Q: How can a small helical binder grip a surface of strands and loops, where aromatic rings and prolines sit among polar groups that are at home in water? The target is an anti-sigma regulatory factor (Ser/Thr protein kinase) from Streptomycetaceae.

Target: MPAANSESNQPGWYLVPTSPGFRLHLCVTAAAIAAVRRQVEDALREIAHPDTIAIVQLLMTELLTNALDACGSDAPVVVVLHASTTYIDLDVHDPDSSSLPAADTGMPDEWAVSGRGLPLVEALSTPPVRAEVTSLGKQIGCRIPNPAA

Starting 69-residue minibinder: MTLEELRRIYEDVKNGRIPDEYVLEHKDFFIEQARKLFRRGGEEEAIIYFEFLMIVKMAELEVRRRRRR

This is the structural model for those sequences.
Amino acid sequence: MPAANSESNQPGWYLVPTSPGFRLHLCVTAAAIAAVRRQVEDALREIAHPDTIAIVQLLMTELLTNALDACGSDAPVVVVLHASTTYIDLDVHDPDSSSLPAADTGMPDEWAVSGRGLPLVEALSTPPVRAEVTSLGKQIGCRIPNPAA
Amino acid sequence: MTLEELRRIYEDVKNGRIPDEYVLEHKDFFIEQARKLFRRGGEEEAIIYFEFLMIVKMAELEVRRRRRR
């Protein structure tokens, strides 16, 4: 039986651990973003420096906030985190195929609420930021260096 | 509804054989059927539930975009 009910699989949160990393299906809210940040720490604690984990958490928050702003609260999204000894890959898939990120100029209404948007993602990750329209919306991904501790 | 029946509807929506408006008209029914399967605890049942949430939200956003004209 799962130990943590709010973090165990349920209609708004379904976690599939991968080693190392995870795939998470969730209904995005501000509270859910905090839970995702905890999941990122749990997944990376043994394989990344705390400073790197903080960067991944910040970028995850920016990507999820953009999805929440574009799609509305409780929107279904998919988060994928994959870690290696050299890189951490982060992807967020949301159901809004009409809004791809541009250099802070494409969709200013929802992106302005996120705080910093694409320039922050580009500054803290290894370019290029991946952006793709899919049959189910869009996927935004970035790669963060994982330097030795 | 069974997992196989929901998966077929999902594919028909993805491929355009079922229009967005039909999905929205019946969204509460489809979501409740998928939620019942989610409660049975299998991974494929959980994935199809979230996939239905995705196509419903996508349809909502697409219809909203058209109505802004």

A: It has to cover nonpolar patches snugly without burying polar groups unpaired. Every structure and outcome here is a computed view of the interface, not a laboratory measurement. Each design is compared with the incumbent, the best so far.

Q: What does F50L do to affinity for the target?

A: Reduces it, by prediction. Phe50, on the binder's third helix, lies against target Pro11, Gly12, Trp13, Tyr14, His25 and Leu26. Leucine keeps only Tyr14 and His25. Although binder Ile47 now reaches His25, the smaller side chain probably leaves too much uncovered.

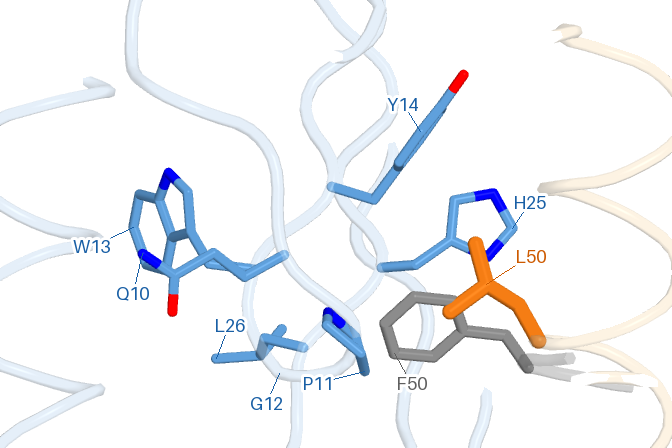
F50L near target Gln10 to Tyr14, His25 and Leu26, with the old side chain gray, the new one orange and target residues blue. Dashes in these pictures mark polar contacts in a single prediction; the description keeps to bonds found in a majority of the models.

Q: Verdict on F52I?

A: Strongly beneficial in the prediction, making this the incumbent. Neither side chain at this third-helix position steadily touches the target. Binder Ile55 gains target Leu136, while binder Phe38 and Phe50 lose target Tyr14 and Pro11, respectively. The helices may settle differently, but the contacts don't explain so large a gain.

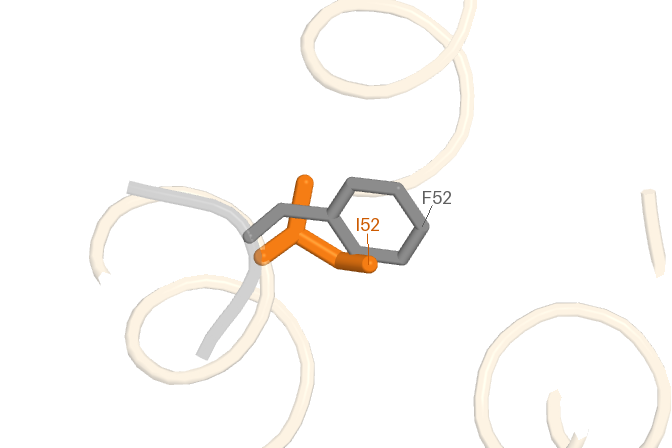
F52I, with no target residue close enough to draw.

Q: Does M58H make this binder stickier?

A: Yes, it is predicted to be stickier, and joins F52I in the incumbent. On the third helix, histidine keeps methionine's contact with target Leu136 and adds Pro95, perhaps because a flat ring sits well against proline. Binder Lys14 gains a backbone hydrogen bond to target Ser135, while binder Met54 loses target His93.

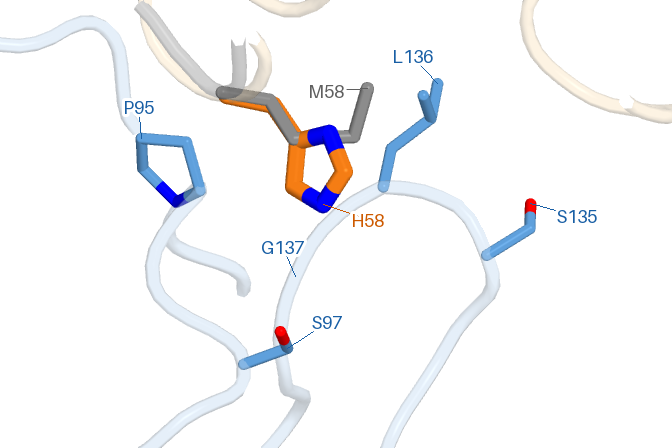
M58H near target Pro95, Ser135 and Leu136.

Q: Is binding preserved with F38H?

A: Yes, essentially preserved, as modelled. Phe38, on the binder's second helix, rests on target loop residues Asn9, Gln10 and Pro11, whereas histidine only grazes Pro11. That loop contact seems to contribute little.

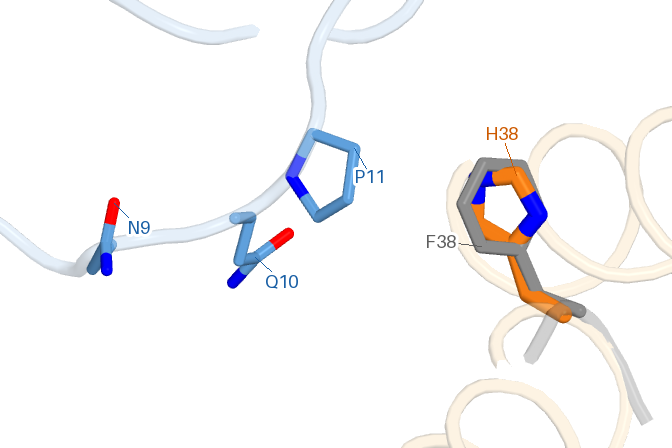
F38H near target Asn9, Gln10 and Pro11.

Q: What does R65S do to affinity?

A: Leaves predicted affinity about the same. Arg65, late in the binder's third helix, leans on target Ser98, which serine hardly reaches. A long, charged side chain appears optional here.

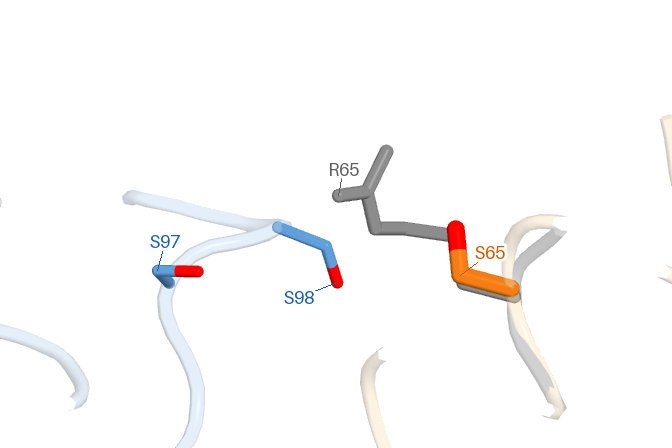
R65S near target Ser97 and Ser98.

Q: Verdict on R35W?

A: Neutral, by prediction. Neither arginine nor tryptophan makes lasting target contact from this second-helix position, so the added ring apparently finds nothing to hold.

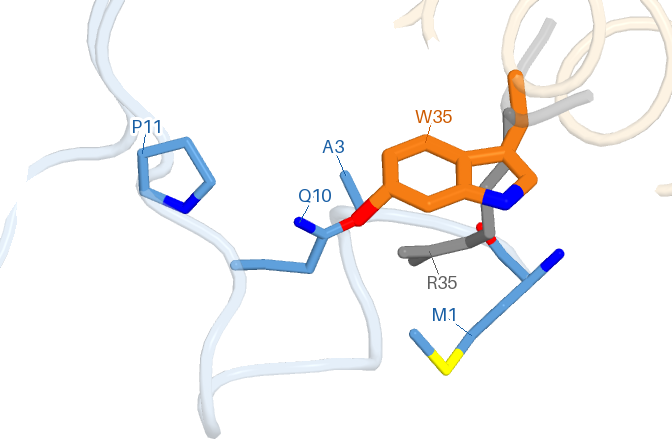
R35W with target Met1, Ala3, Gln10 and Pro11.

Q: Does L61W make the binder stickier?

A: No, it is predicted to be far less sticky. Leu61, on the binder's third helix, fits against target Cys71, Pro95 and Asp96. Tryptophan merely brushes Ala70 and Pro95, suggesting it is too bulky to settle there. Binder Lys57 also loses target Ala75, though binder Met54 regains target His93.

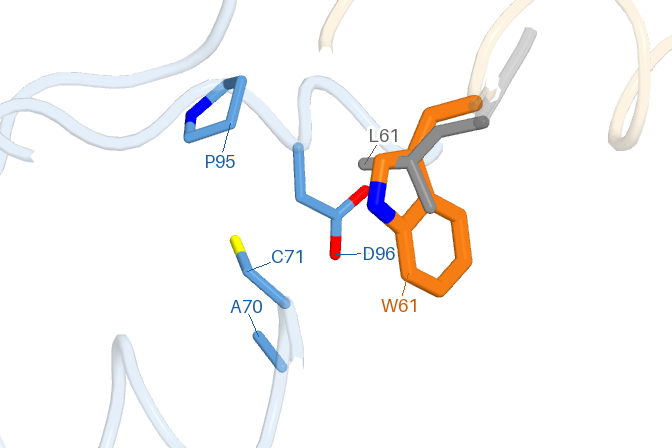
L61W near target Ala70, Cys71, Pro95 and Asp96.

Q: Is binding preserved with L61M?

A: Yes, predicted binding is essentially preserved. Flexible and close to leucine in size, methionine keeps the same partners, which fits the idea of limited room. Binder Met54 regains target His93 and binder Lys57 hydrogen-bonds to the backbone of target Cys71, without clear benefit. Leucine stays.

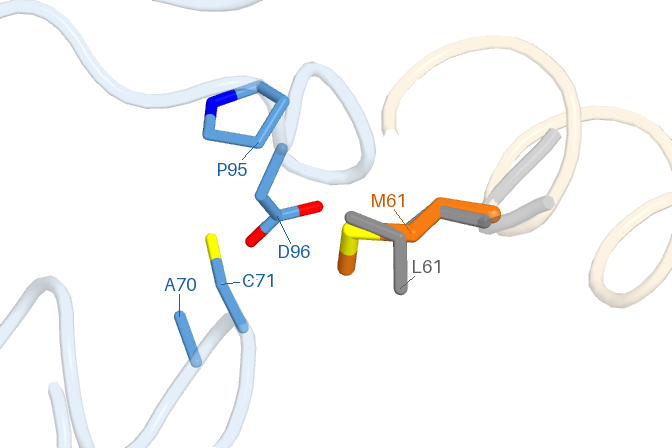
L61M near target Ala70, Cys71, Pro95 and Asp96.

Q: What does K57M do to affinity?

A: Leaves it about level, as computed. Both side chains reach from the third helix to target Ala75, Pro76 and Pro95, so lysine's charge seems dispensable. Binder Phe50 gains target Cys27, while binder Leu61 loses target Cys71.

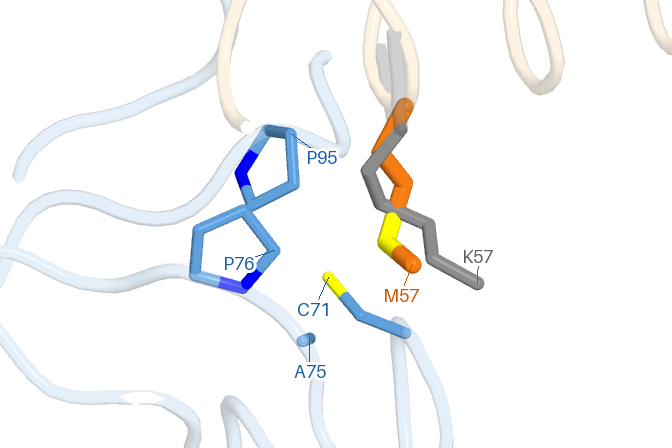
K57M near target Ala75, Pro76 and Pro95.

Q: Verdict on F50W?

A: Strongly detrimental, by prediction. Tryptophan keeps target Gly12, His25 and Leu26 and adds Pro11, Cys27 and Pro76, but gives up Trp13 and Tyr14. Leucine also loses Trp13, so phenylalanine's particular fit along this strand may matter more than sheer size.

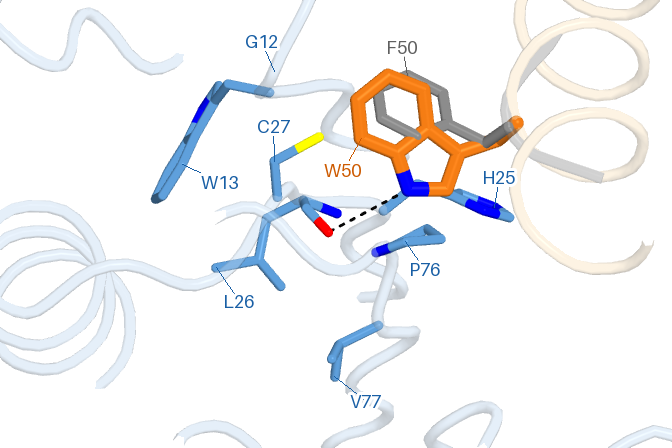
F50W near target Gly12, Trp13, His25, Leu26, Cys27 and Pro76.

Q: Does M54I make the binder stickier?

A: No, about equally sticky in the prediction. Met54, midway along the binder's third helix, touches target Pro76, Pro95 and Leu136. Isoleucine loses Pro95 but presumably covers enough of this nonpolar patch.

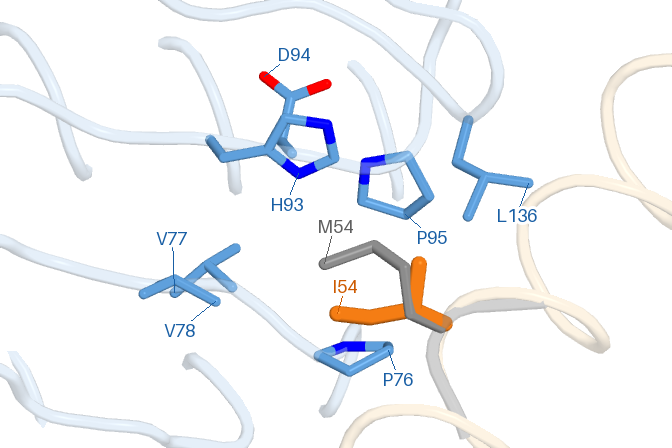
M54I near target Pro76, Pro95 and Leu136.

Q: Is binding preserved with E43Q?

A: Yes, modelled binding is essentially preserved. Early in the third helix, glutamate and glutamine both lie against target Tyr14 and Val16. Their similar shapes seem to serve regardless of charge.

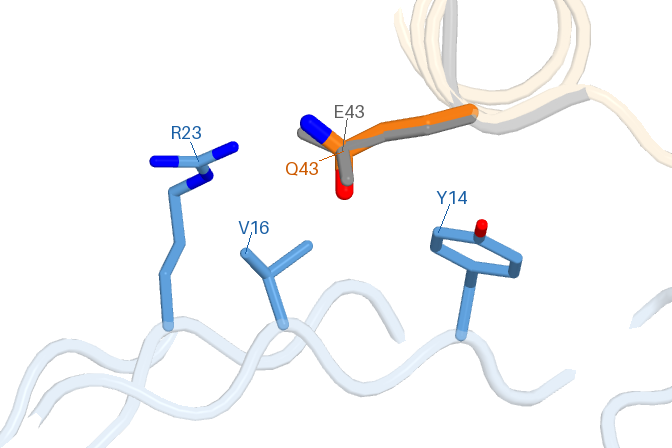
E43Q near target Tyr14, Val16 and Arg23.

Q: What does K57N do to affinity?

A: Leaves predicted affinity much as it is. The shorter asparagine loses target Ala75 but keeps Pro76 and Pro95, and binder Met54 regains target His93. As with methionine, reaching the prolines may be enough.

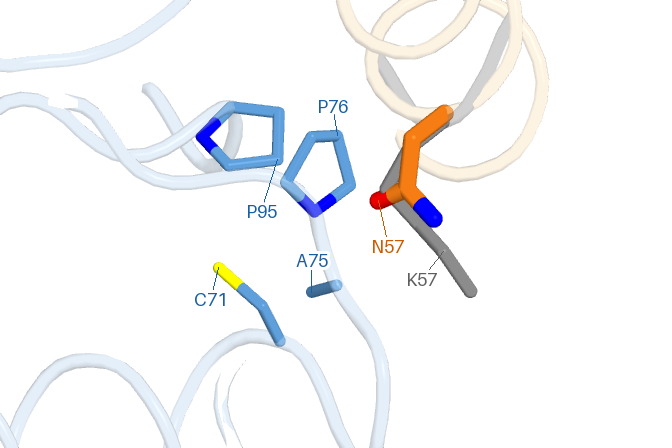
K57N near target Ala75, Pro76 and Pro95.

Q: Verdict on R65K?

A: Neutral, as computed. Lysine keeps the contact with target Ser98 and adds a hydrogen bond to Ser97. On a polar loop, that bond may simply replace one to water.

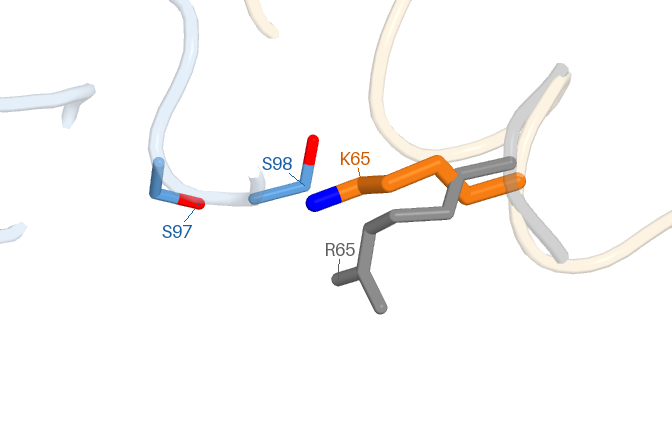
R65K near target Ser97 and Ser98.

Q: Does R35V make the binder stickier?

A: No, it is expected to be about equally sticky. Valine, like arginine and tryptophan, has no steady target partner, suggesting this position lies outside the working interface.

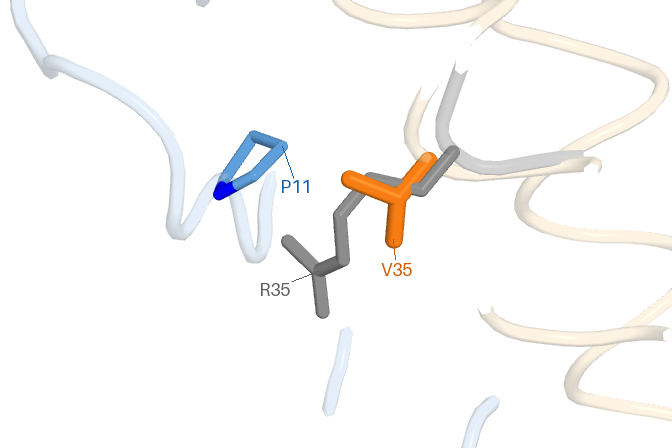
R35V with target Pro11.

Q: Is binding preserved with I47A?

A: No, predicted binding is reduced. Ile47, a helical turn before Phe50 in the binder, rests on target His25, and alanine loses that contact. The larger nonpolar side chain probably helps cover this strand.

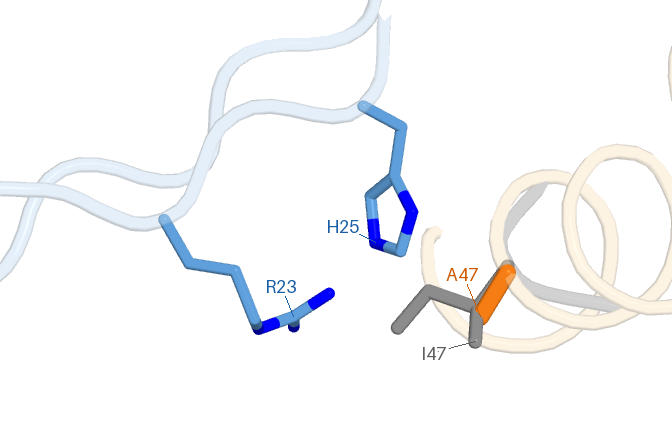
I47A near target Arg23 and His25.

Q: What does L53V do to affinity?

A: Leaves it essentially alone, by prediction. Valine keeps leucine's contact from the third helix to target Pro76, which seems sufficient. Binder Phe38 and Lys57 lose target Gln10 and Ala75, respectively, while binder Met54 regains target His93.

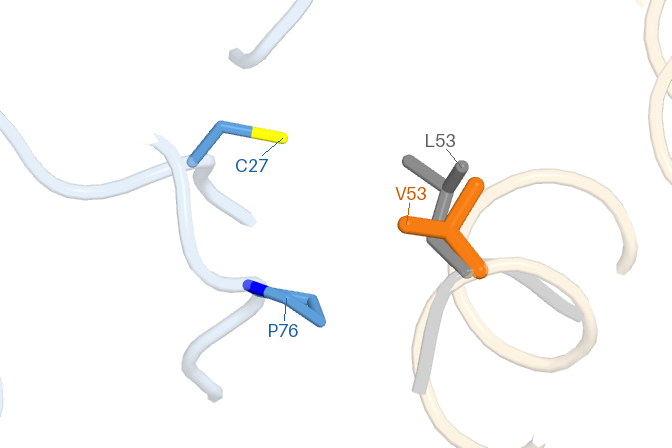
L53V near target Cys27 and Pro76.

Q: Verdict on L53F?

A: Detrimental in the prediction. Phenylalanine keeps target Pro76 and adds Cys27, and binder Met54 regains target His93, so the contacts alone don't explain the drop. Since leucine and valine both suit this position, the ring may crowd it.

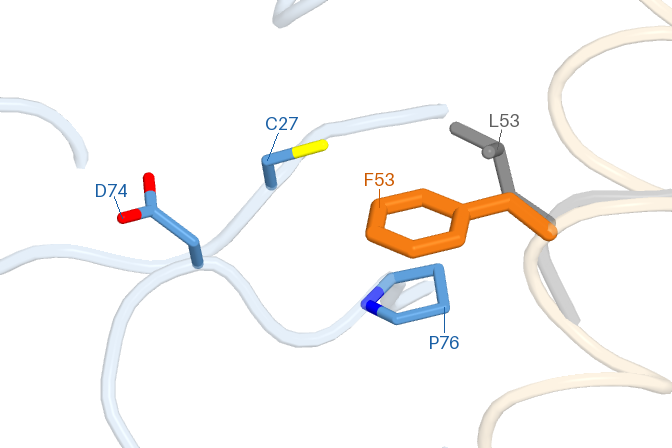
L53F near target Cys27, Asp74 and Pro76.

Q: Does F38Y make the binder stickier?

A: No, about equally sticky, as modelled. Tyrosine trades phenylalanine's hold on target Asn9, Gln10 and Pro11 for glancing contact with Pro11, Trp13 and Tyr14. As with histidine, loosening this contact appears to cost little.

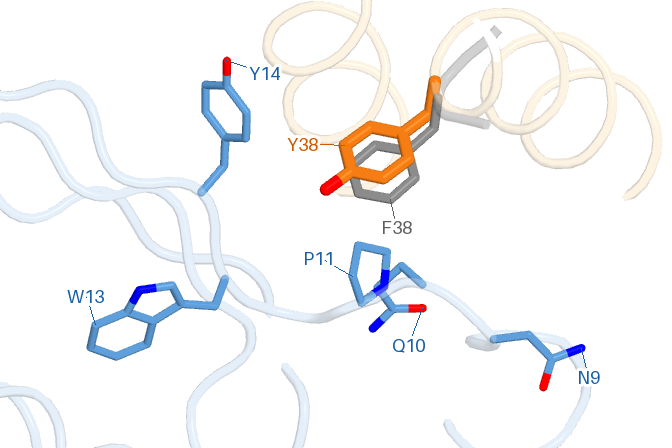
F38Y near target Asn9, Gln10, Pro11, Trp13 and Tyr14.

Q: Which design is best overall?

A: The incumbent carrying F52I and M58H. It is predicted to bind far better than the start, with a confidently modelled interface.

Its sequence: MTLEELRRIYEDVKNGRIPDEYVLEHKDFFIEQARKLFRRGGEEEAIIYFEILMIVKHAELEVRRRRRR

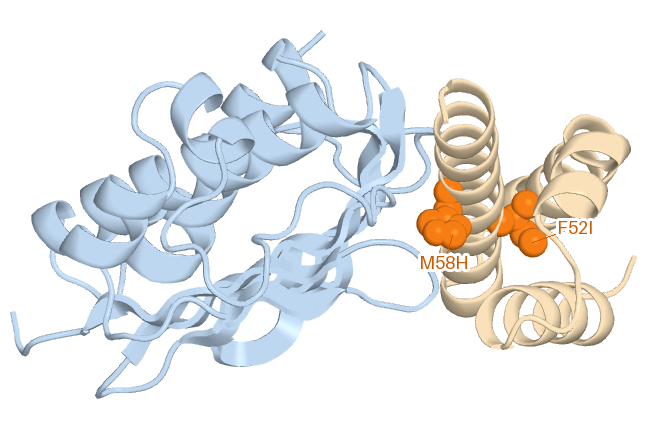
The final complex, with the target pale blue, the binder pale orange and the F52I and M58H side chains as orange spheres.

Q: What does this target want from a binder?

A: The predictions favor an interface carried by the binder's third helix. They prefer phenylalanine at 50 against target Trp13, Tyr14, His25 and Leu26, supported by isoleucine at 47. They favor leucine or valine at 53 and methionine or isoleucine at 54 over target Pro76, histidine at 58 against target Pro95 and Leu136, and leucine or methionine at 61 beside target Cys71. Isoleucine at 52 is strongly favored despite having no steady target contact.

Binder positions 35, 38, 43, 57 and 65 tolerate the edits tried, with no clear predicted gain. The predictions argue against shrinking 47 to alanine, swapping 50 for leucine or tryptophan, and placing bulky rings at 53 or 61.